The target is the Zn-finger domain of a CDGSH type-containing protein from Pedobacter.

Target sequence: MSKTKLTINSNGSVKIDGDFEIVDAQGNEYGLQGRTVLSICRCGLSANKPFCDGAHRGHFEHDAIAFELPPKKV

Starting antibody Fv, numbered sequentially along each chain: VH: EVQLVESGPGLVKPSETLSLTCTVSRFSYDFLYWTWIRQPPGKGLEWIGGINGAGVTDYSSWAKSRVTISVDTSKNQFSLKLSSVTAADTAVYYCARVDINPEDGSWHSDLWGQGTLVTVSS VL: DIQMTQSPSSLSASVGDRVTITCQSIKSDIGNYLGWYQQKPGKAPKLLIYEASSLQSGVPSRFSGSGSGTDFTLTISSLQPEDFATYYCAGDTYNSPEVTFGQGTKVEIK

The predicted pose of the binder on its target:
């Protein structure tokens, strides 16, 4: 089973590519209309949160370079 | 069906502020962005700026010091103000709707108003 | 900043001809963030192609777009009488809201 891929874009969104569900805090599903690729807002400026609407452009700076999380605790 | 109509004075004096309003027949913020584009007589298209449903504005680098774009949802309108105009600002001004692709947040101006000529003359 | 150059500036063609218009992003790779617009005299522009190659709803299939990065092409496979117009490309990027239009290509009847 192939993993759903999440890409953290510098200055922008989280791109989700694969087989996934998106739910609110009450467990209700967002209607994806058959999409297997979506972008999630990181800039906080989207008029259509949680989804990207391009508002990050010129308004959000982050150099997203992968790193290791600290080890799990026992 | 959605329609966009530009309105405002057709003649503006140099150094004054050009002020236009775009009236949208059915206003929505669902993956839409609202933009202004202009075209000087006999010349090409030039992007001015736009606004999203949350009030976030973007301006072209040439315009950002002189331009304000705003939205009034109670009137189904968004507006352009361009200060300190000169003859170079004479153009047909268009408002346009941008359809946003939620897969990558990309923009396409899929619906345009008819355009309104604004002449800057002393 | 994005700078877009179209070629040719104008062309004359006959009904039924295959027409090719090119657009080049001079200073930056814009991926597929490229649209093509048609404008008839006295009218507003009309979106034909978005994301470099995707056909807008209601646009005839004789229009097609190709390319990515810096070099893009609009093709009209068999020119029709209603296709005589000026065509513009417009580019932006993932990281910038700046939209830049090419200078336009006028397609005239021969």
């Amino acid at each position: 089973m192939s993993k759903t891929k999440l890409t953290i874009n510098s200055n922008g969104s989280v791109k989700i590519d694969g087989d996934f569900e998106i739910v609110d805090a009450q467990g209700n599903e967002y209607g994806l209309q058959g999409r297997t690729v979506l972008s999630i807002c990181r800039c906080g400026l989207s008029a259509n949160k949680p989804f990207c609407d391009g508002a990050h452009r010129g308004h959000f700076e982050h150099d997203a370079i992968a790193f290791e999380l600290p080890p799990k605790k026992v | 069906e959605v329609q966009l109509v530009e309105s405002g004075p057709g003649l503006v004096k140099p150094s004054e502020t050009l002020s236009l309003t775009c009236t949208v027949s059915r206003f929505s913020y669902d993956f839409l962005y609202w933009t202004w584009i202009r075209q000087p007589p006999g010349k090409g298209l030039e992007w001015i700026g736009g606004i999203n449903g949350a009030g976030v504005t973007d301006y072209s680098s040439w315009a950002k010091s002189r331009v304000t774009i705003s939205v009034d949802t109670s009137k189904n309108q968004f507006s352009l103000k361009l200060s300190s105009v000169t003859a170079a600002d004479t153009a047909v001004y268009y408002c346009a709707r941008v359809d946003i692709n939620p897969e990558d947040g990309s923009w396409h101006s899929d619906l345009w108003g008819q355009g309104t000529l604004v002449t800057v003359s002393s | 900043d994005i700078q877009m150059t179209q070629s040719p500036s104008s062309l004359s063609a006959s009904v039924g001809d295959r027409v090719t218009i090119t657009c080049q992003s001079i200073k930056s790779d814009i991926g597929n963030y490229l649209g093509w617009y048609q404008q008839k005299p006295g009218k507003a522009p009309k979106l034909l192609i978005y994301e470099a190659s995707s056909l807008q709803s209601g646009v005839p299939s004789r229009f097609s777009g190709s390319g990515s990065g810096t070099d893009f092409t609009l093709t009209i496979s068999s020119l029709q009488p209603e296709d005589f117009a000026t065509y513009y490309c417009a580019g932006d990027t993932y990281n910038s809201p700046e939209v830049t239009f090419g200078q336009g290509t006028k397609v005239e009847i021969k």

All structures and binding outcomes here were computed, and none was measured in an experiment.

## Trial 1: Heavy CDR3

Heavy I100->L + D104->S changed an isoleucine resting against target D53 and an aspartate grazing target S39 and C52. The pair was predicted to be severely damaging, and the antibody could no longer be placed reliably. Leucine's different branching may have fitted poorly, or the aspartate may have supported the loop's shape.

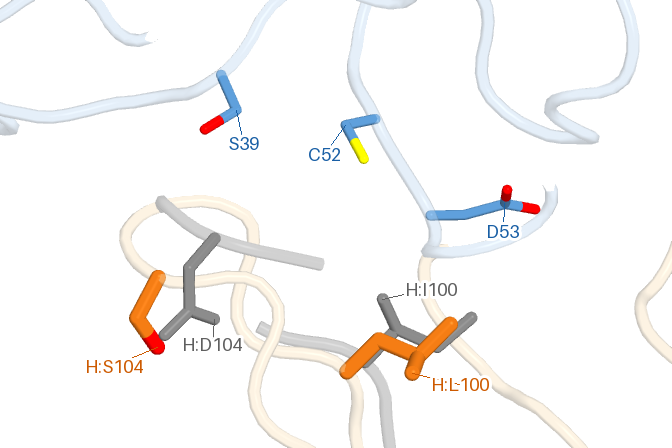
Heavy I100->L + D104->S beside target S39, C52 and D53, with old side chains gray, new ones orange and target residues blue. The close-ups each come from a single predicted structure, whose polar contacts are dashed; the text follows the consensus of the predictions, so the two can differ.

## Trial 2: Two hydrogen-bonding side chains

The next trial combined heavy D58->S with light Y94->F + S96->E. Heavy D58 hydrogen-bonded to target H59, and light S96 brushed target R57. Light Y94 lay against target N9, G12 and H56, with hydrogen bonds to S13 and H56.

The set was predicted to be tolerated, without a gain, and was not kept. The bonds to target H59 and S13 disappeared, but light F94 retained the ring's packing and its backbone bonded to target H56 and R57. Light P97 also reached target G58. The ring probably mattered more than its hydroxyl.

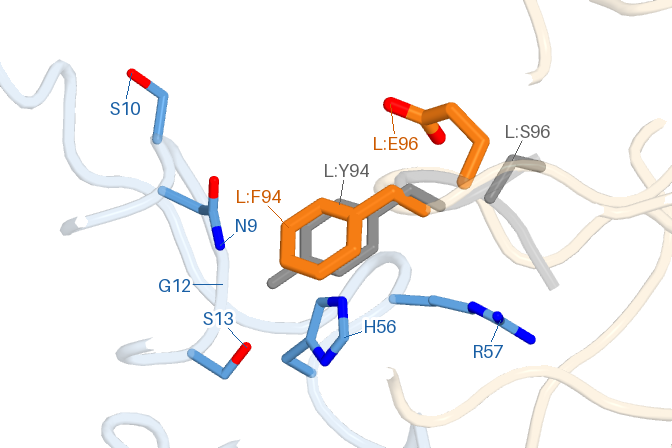
Light Y94->F + S96->E with target N9, S10, G12, S13, H56 and R57.

## Trial 3: Light CDR1 and CDR3

Light Y33->I + S96->F replaced two residues at the fringe of target R57. This was expected to hurt binding. Light I33 lost touch with the target, F96 stayed peripheral, and the backbone hydrogen bond from light N95 to target G58 vanished. Removing one ring or adding the other may have shifted light CDR3.

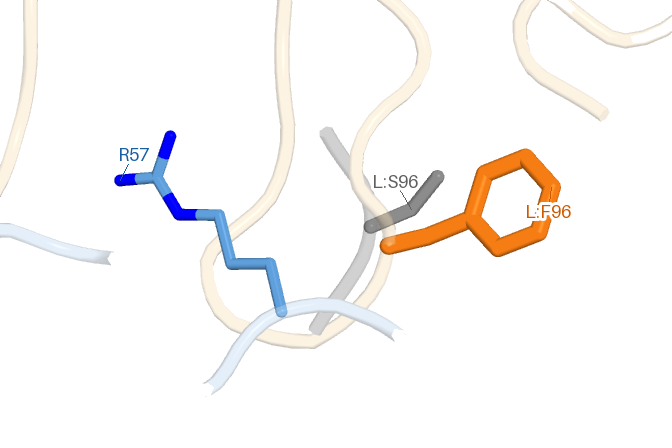
Light S96->F near target R57.

## Trial 4: A glycine and a serine

Heavy G53->Y + light S96->Q enlarged residues that only skimmed target A47 and R57, respectively. Together they were predicted to destabilize the complex, and no dependable binding arrangement emerged. The tyrosine seemed the likelier cause, since glycine permits tight turns and close approaches that a large ring can obstruct.

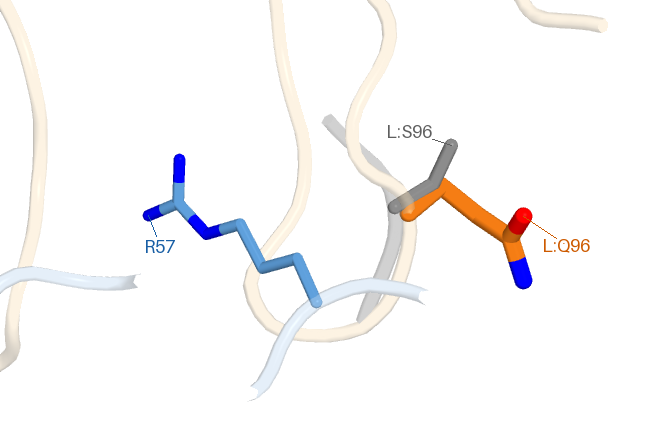
Light S96->Q near target R57.

## Trial 5: Smaller side chains

Heavy D30->S + I100->V came with light N95->S. Heavy D30 grazed target N48, heavy I100 leaned on target D53, and light N95 shared a backbone hydrogen bond with target G58.

Predicted binding was essentially unchanged, so the starting design stayed. All these contacts survived. Valine keeps isoleucine's branch next to the backbone, which may explain why it fared better than the trial with leucine, and a backbone bond need not depend on the side chain.

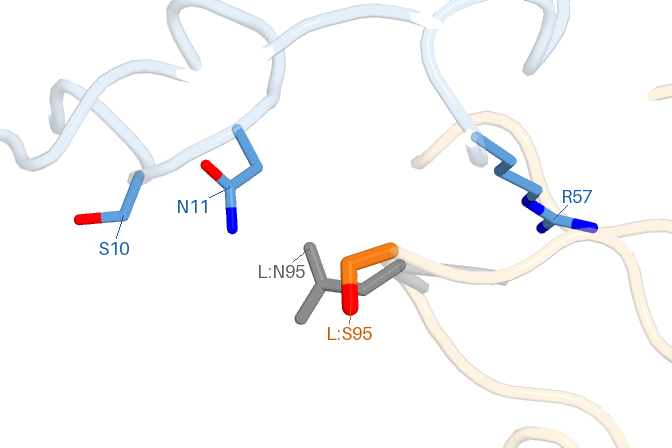
Light N95->S with target S10, N11 and R57.

## Trial 6: Around target R57

In heavy S106->R + light S96->Y + light P97->M, both serines had marginal contact with target R57, while the proline sat firmly against it. The combination was expected to hurt.

Light M97 still met target R57 and light Y96 stayed peripheral, but heavy R106 made no lasting contact. Heavy E103 lost its salt bridge to target R35, and heavy W107 lost its hold on target D53 and G54. Added bulk or the loss of proline's rigidity may have displaced heavy CDR3.

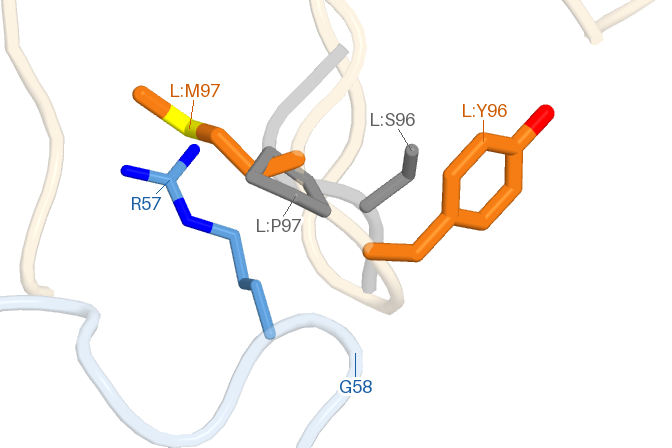
Light S96->Y + P97->M with target R57 and G58.

## Trial 7: Three contact residues

Heavy F31->W + N52->W joined light Y94->R. Heavy F31 nestled against target N48 and F51, heavy N52 hydrogen-bonded to target D53 and the L45 backbone, and light Y94 covered target N9, G12 and H56.

The predicted damage was large, leaving the antibody's position uncertain. The tryptophans may have crowded their sites, and arginine is a poor mimic of an aromatic ring, but no single culprit could be identified.

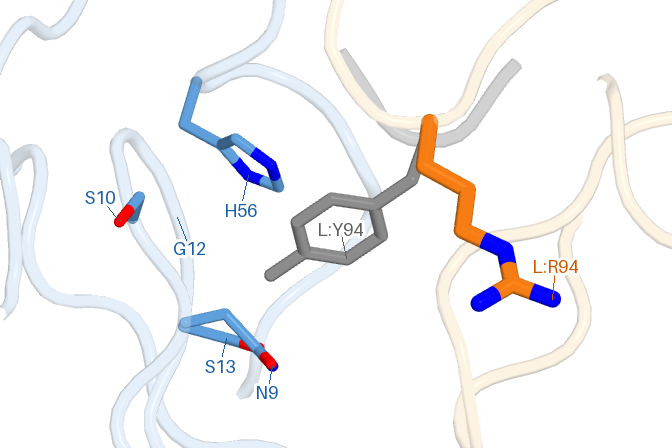
Light Y94->R with target N9, S10, G12, S13 and H56.

## Trial 8: A hydroxyl and a methylene

Heavy Y29->F + D99->E removed the hydroxyl from a tyrosine grazing target N48 and lengthened an aspartate with no regular target contact. The pair was predicted to stabilize the complex and became the best design so far.

Heavy F29 now hydrogen-bonded to target N48 through its backbone, while heavy E99 remained out of contact. Either replacement may have helped the loops settle into position.

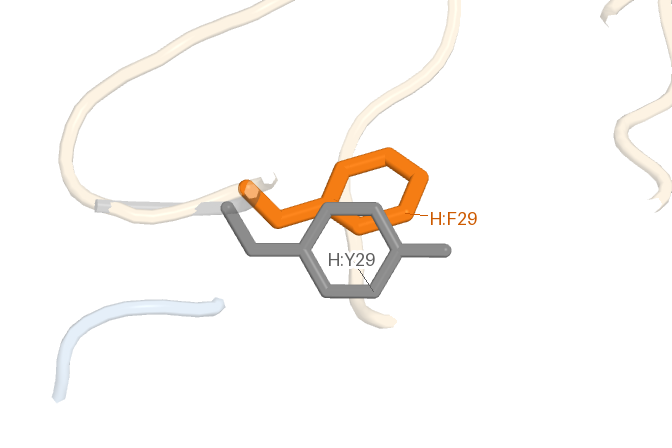
Heavy Y29->F, with no target residue close enough to be drawn.

## Trial 9: Behind the contact surface

Heavy D30->S + Y33->R + V98->D came next. Of the old residues, only D30 reached the target, brushing N48. These replacements were predicted to be advantageous and were all carried forward.

The contacts did not explain the gain: none was added, and heavy W107 lost its hydrogen bond to the target D53 backbone. The new arginine and aspartate might have paired within the antibody and steadied its loops.

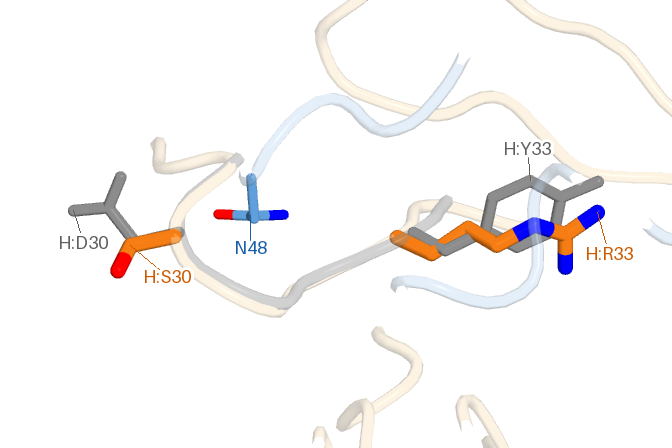
Heavy D30->S + Y33->R with target N48.

## Trial 10: Both CDR3 loops

This trial made heavy E103->I + W107->Q and light P97->W. Heavy E103 lay against target V37 and bonded through its backbone to S39. Heavy W107 covered target G54 and R57, and light P97 also pressed against R57.

The set was expected to hurt badly, and no trustworthy complex was modelled. Shrinking one neighbor of target R57 while enlarging another probably disrupted its pocket, though losing the glutamate may have contributed.

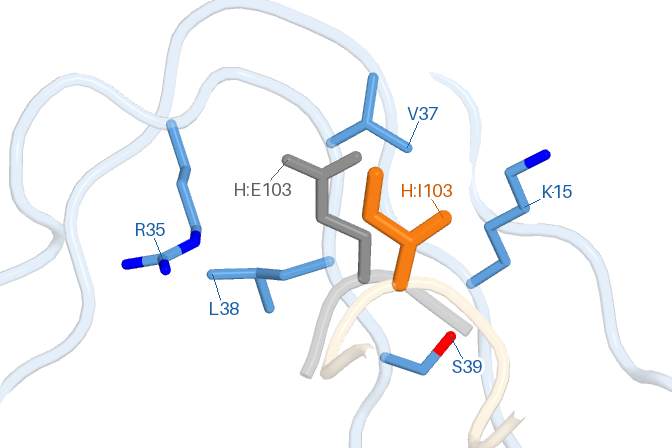
Heavy E103->I with target K15, R35, V37, L38 and S39.

## Trial 11: Serines and threonines

Heavy T57->S accompanied light T93->S + S96->R. The heavy threonine skimmed target H59, and both light residues skimmed target R57. This set was expected to help, and it became the best design so far.

Light S93 made a backbone hydrogen bond to target R57, and heavy W107 regained its bond to target D53. Heavy S57 and light R96 stayed peripheral. Dropping threonine's methyl group may have let light CDR3 sit closer, although that replacement was not tested alone.

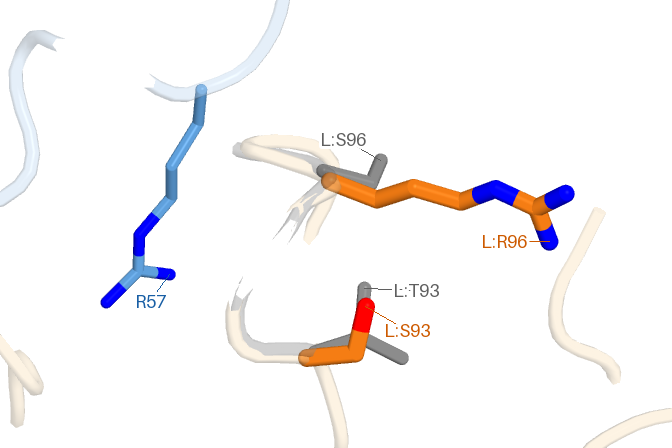
Light T93->S + S96->R near target R57.

## Trial 12: Across the interface

Heavy G53->F + E103->D was combined with light Y94->V. Heavy G53 grazed target A47, and heavy E103 formed a salt bridge with target R35. Light Y94 lay over target N9, G12 and H56 and bonded to N9, S13 and H56.

The replacements were predicted to destabilize the complex greatly. Light V94 gave up the tyrosine's contacts, heavy D103 missed the salt bridge, and heavy N52 lost its bonds to target L45 and D53. Valine was probably too small to stand in for the ring, while heavy F53 may have dislodged its neighbor.

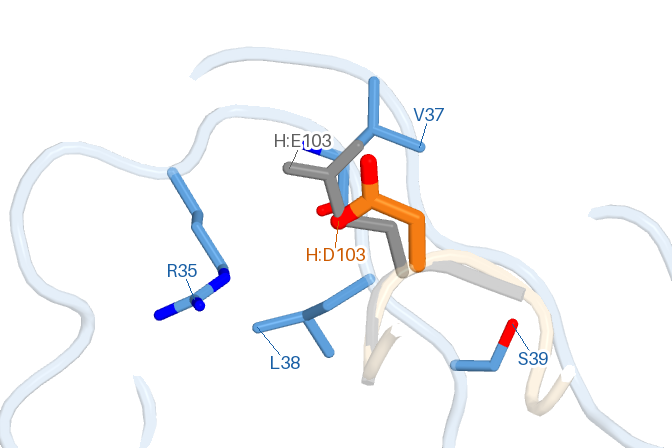
Heavy E103->D with target R35, V37, L38 and S39.

## Trial 13: Two aromatic residues

Heavy F29->L + W107->Q replaced a phenylalanine whose backbone bonded to target N48 and a tryptophan that covered target G54 and R57 and bonded to D53. The pair was predicted to be highly damaging, with no reliable placement of the antibody.

Both trials containing heavy Q107 ended this way. That suggested a need for tryptophan's broad face, which suits an arginine partner, though other replacements were present each time.

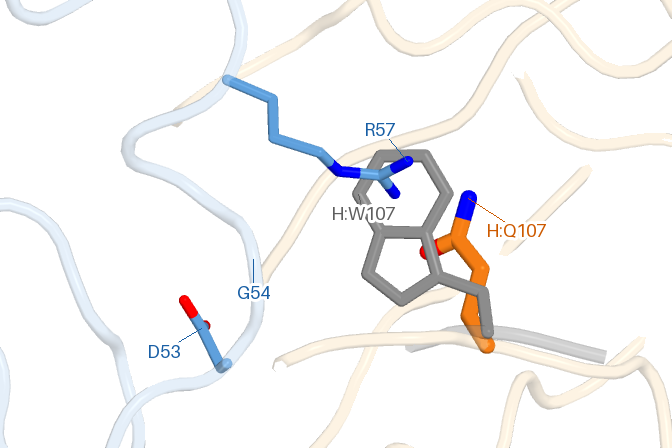
Heavy W107->Q with target D53, G54 and R57.

## Trial 14: Polar positions at the edge

Heavy D104->Q + light N95->D + light R96->Q altered only glancing contacts: target S39 and C52 for the first, S10, N11 and H56 to G58 for the second, and R57 for the third. They were predicted to be tolerated but brought no improvement and were dropped.

Light D95 formed a backbone bond with target G58, while heavy P102 slipped off target R35 and light Y94 lost its bond to target N9. These shifts may have cancelled out. The tolerance also pointed toward heavy L100 in trial 1 and heavy Y53 in trial 4 as the likelier problems.

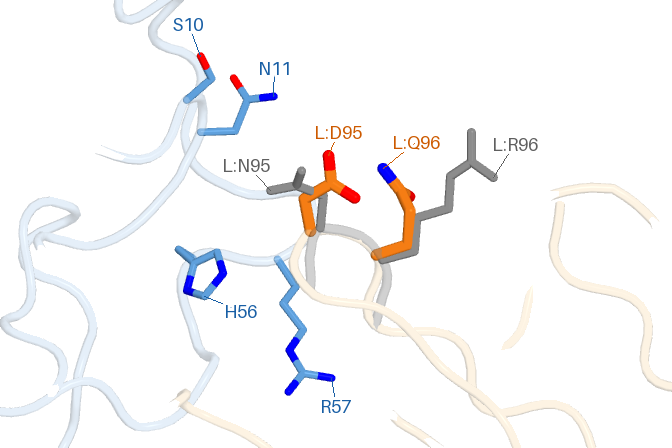
Light N95->D + R96->Q with target S10, N11, H56 and R57.

## Trial 15: Three polar contacts

Heavy N52->H + E103->D came with light S93->N. Heavy N52 touched target A47 and bonded to L45 and D53, heavy E103 paired with target R35, and the light S93 backbone bonded to target R57.

A large destabilization was predicted. Heavy D103 and light N93 kept their polar contacts, but heavy H52 left target L45 and A47 for D53, G54 and A55. Heavy A54, P102 and W107 also lost contacts with target A47, L38 and D53, respectively. The bulkier histidine may have shifted the fit, though the shorter aspartate could share the blame.

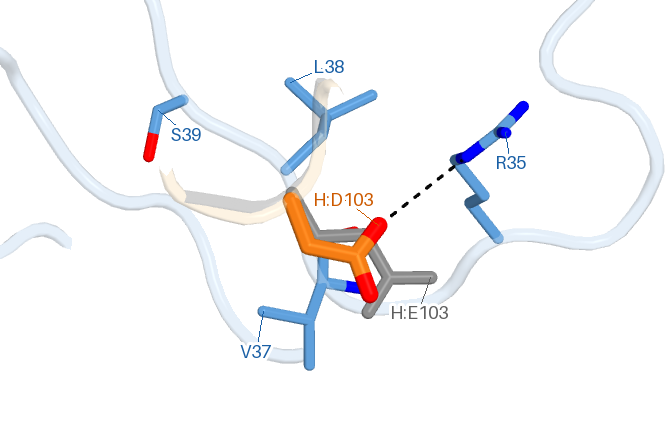
Heavy E103->D with target R35, V37, L38 and S39.

## What the predictions favor

The best design came from trial 11 and was predicted to bind far better than the start, with a confidently modelled interface. It carried heavy Y29->F + D30->S + Y33->R + T57->S + V98->D + D99->E and light T93->S + S96->R.

Final sequence: VH: EVQLVESGPGLVKPSETLSLTCTVSRFSFSFLRWTWIRQPPGKGLEWIGGINGAGVSDYSSWAKSRVTISVDTSKNQFSLKLSSVTAADTAVYYCARDEINPEDGSWHSDLWGQGTLVTVSS VL: DIQMTQSPSSLSASVGDRVTITCQSIKSDIGNYLGWYQQKPGKAPKLLIYEASSLQSGVPSRFSGSGSGTDFTLTISSLQPEDFATYYCAGDSYNRPEVTFGQGTKVEIK

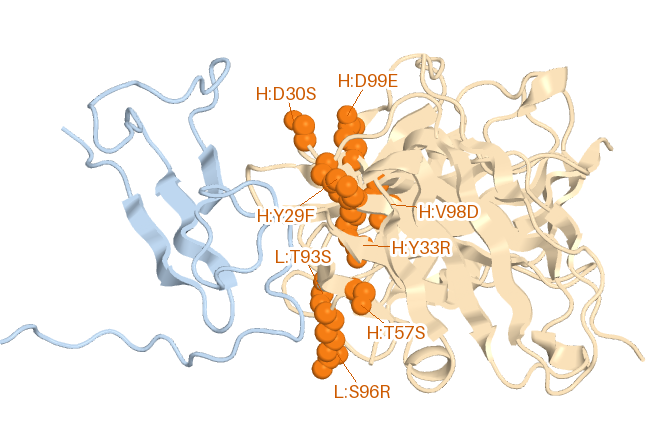
The final complex, with the target pale blue, the binder pale orange and side chains that differ from the start as orange spheres.

The predictions favored surrounding target R57 with heavy W107 and light Y33, D92 and P97, which supplied aromatic faces, a negative charge and a compact ring. They also favored an aromatic residue at light 94 against target N9, G12 and H56, and phenylalanine at heavy 31 against target N48 and F51. Heavy N52 suited target L45 and D53, with isoleucine or valine at heavy 100 also meeting D53. Heavy P102 and E103 fitted along target R35 to S39.

The gains came from replacements around or behind these anchors. Since replacements always came in groups, the warnings are inferences: avoid large rings at heavy 53 or light 96, bigger side chains at heavy 52, shortening heavy E103, and removing the aromatic rings at heavy 107 or light 94.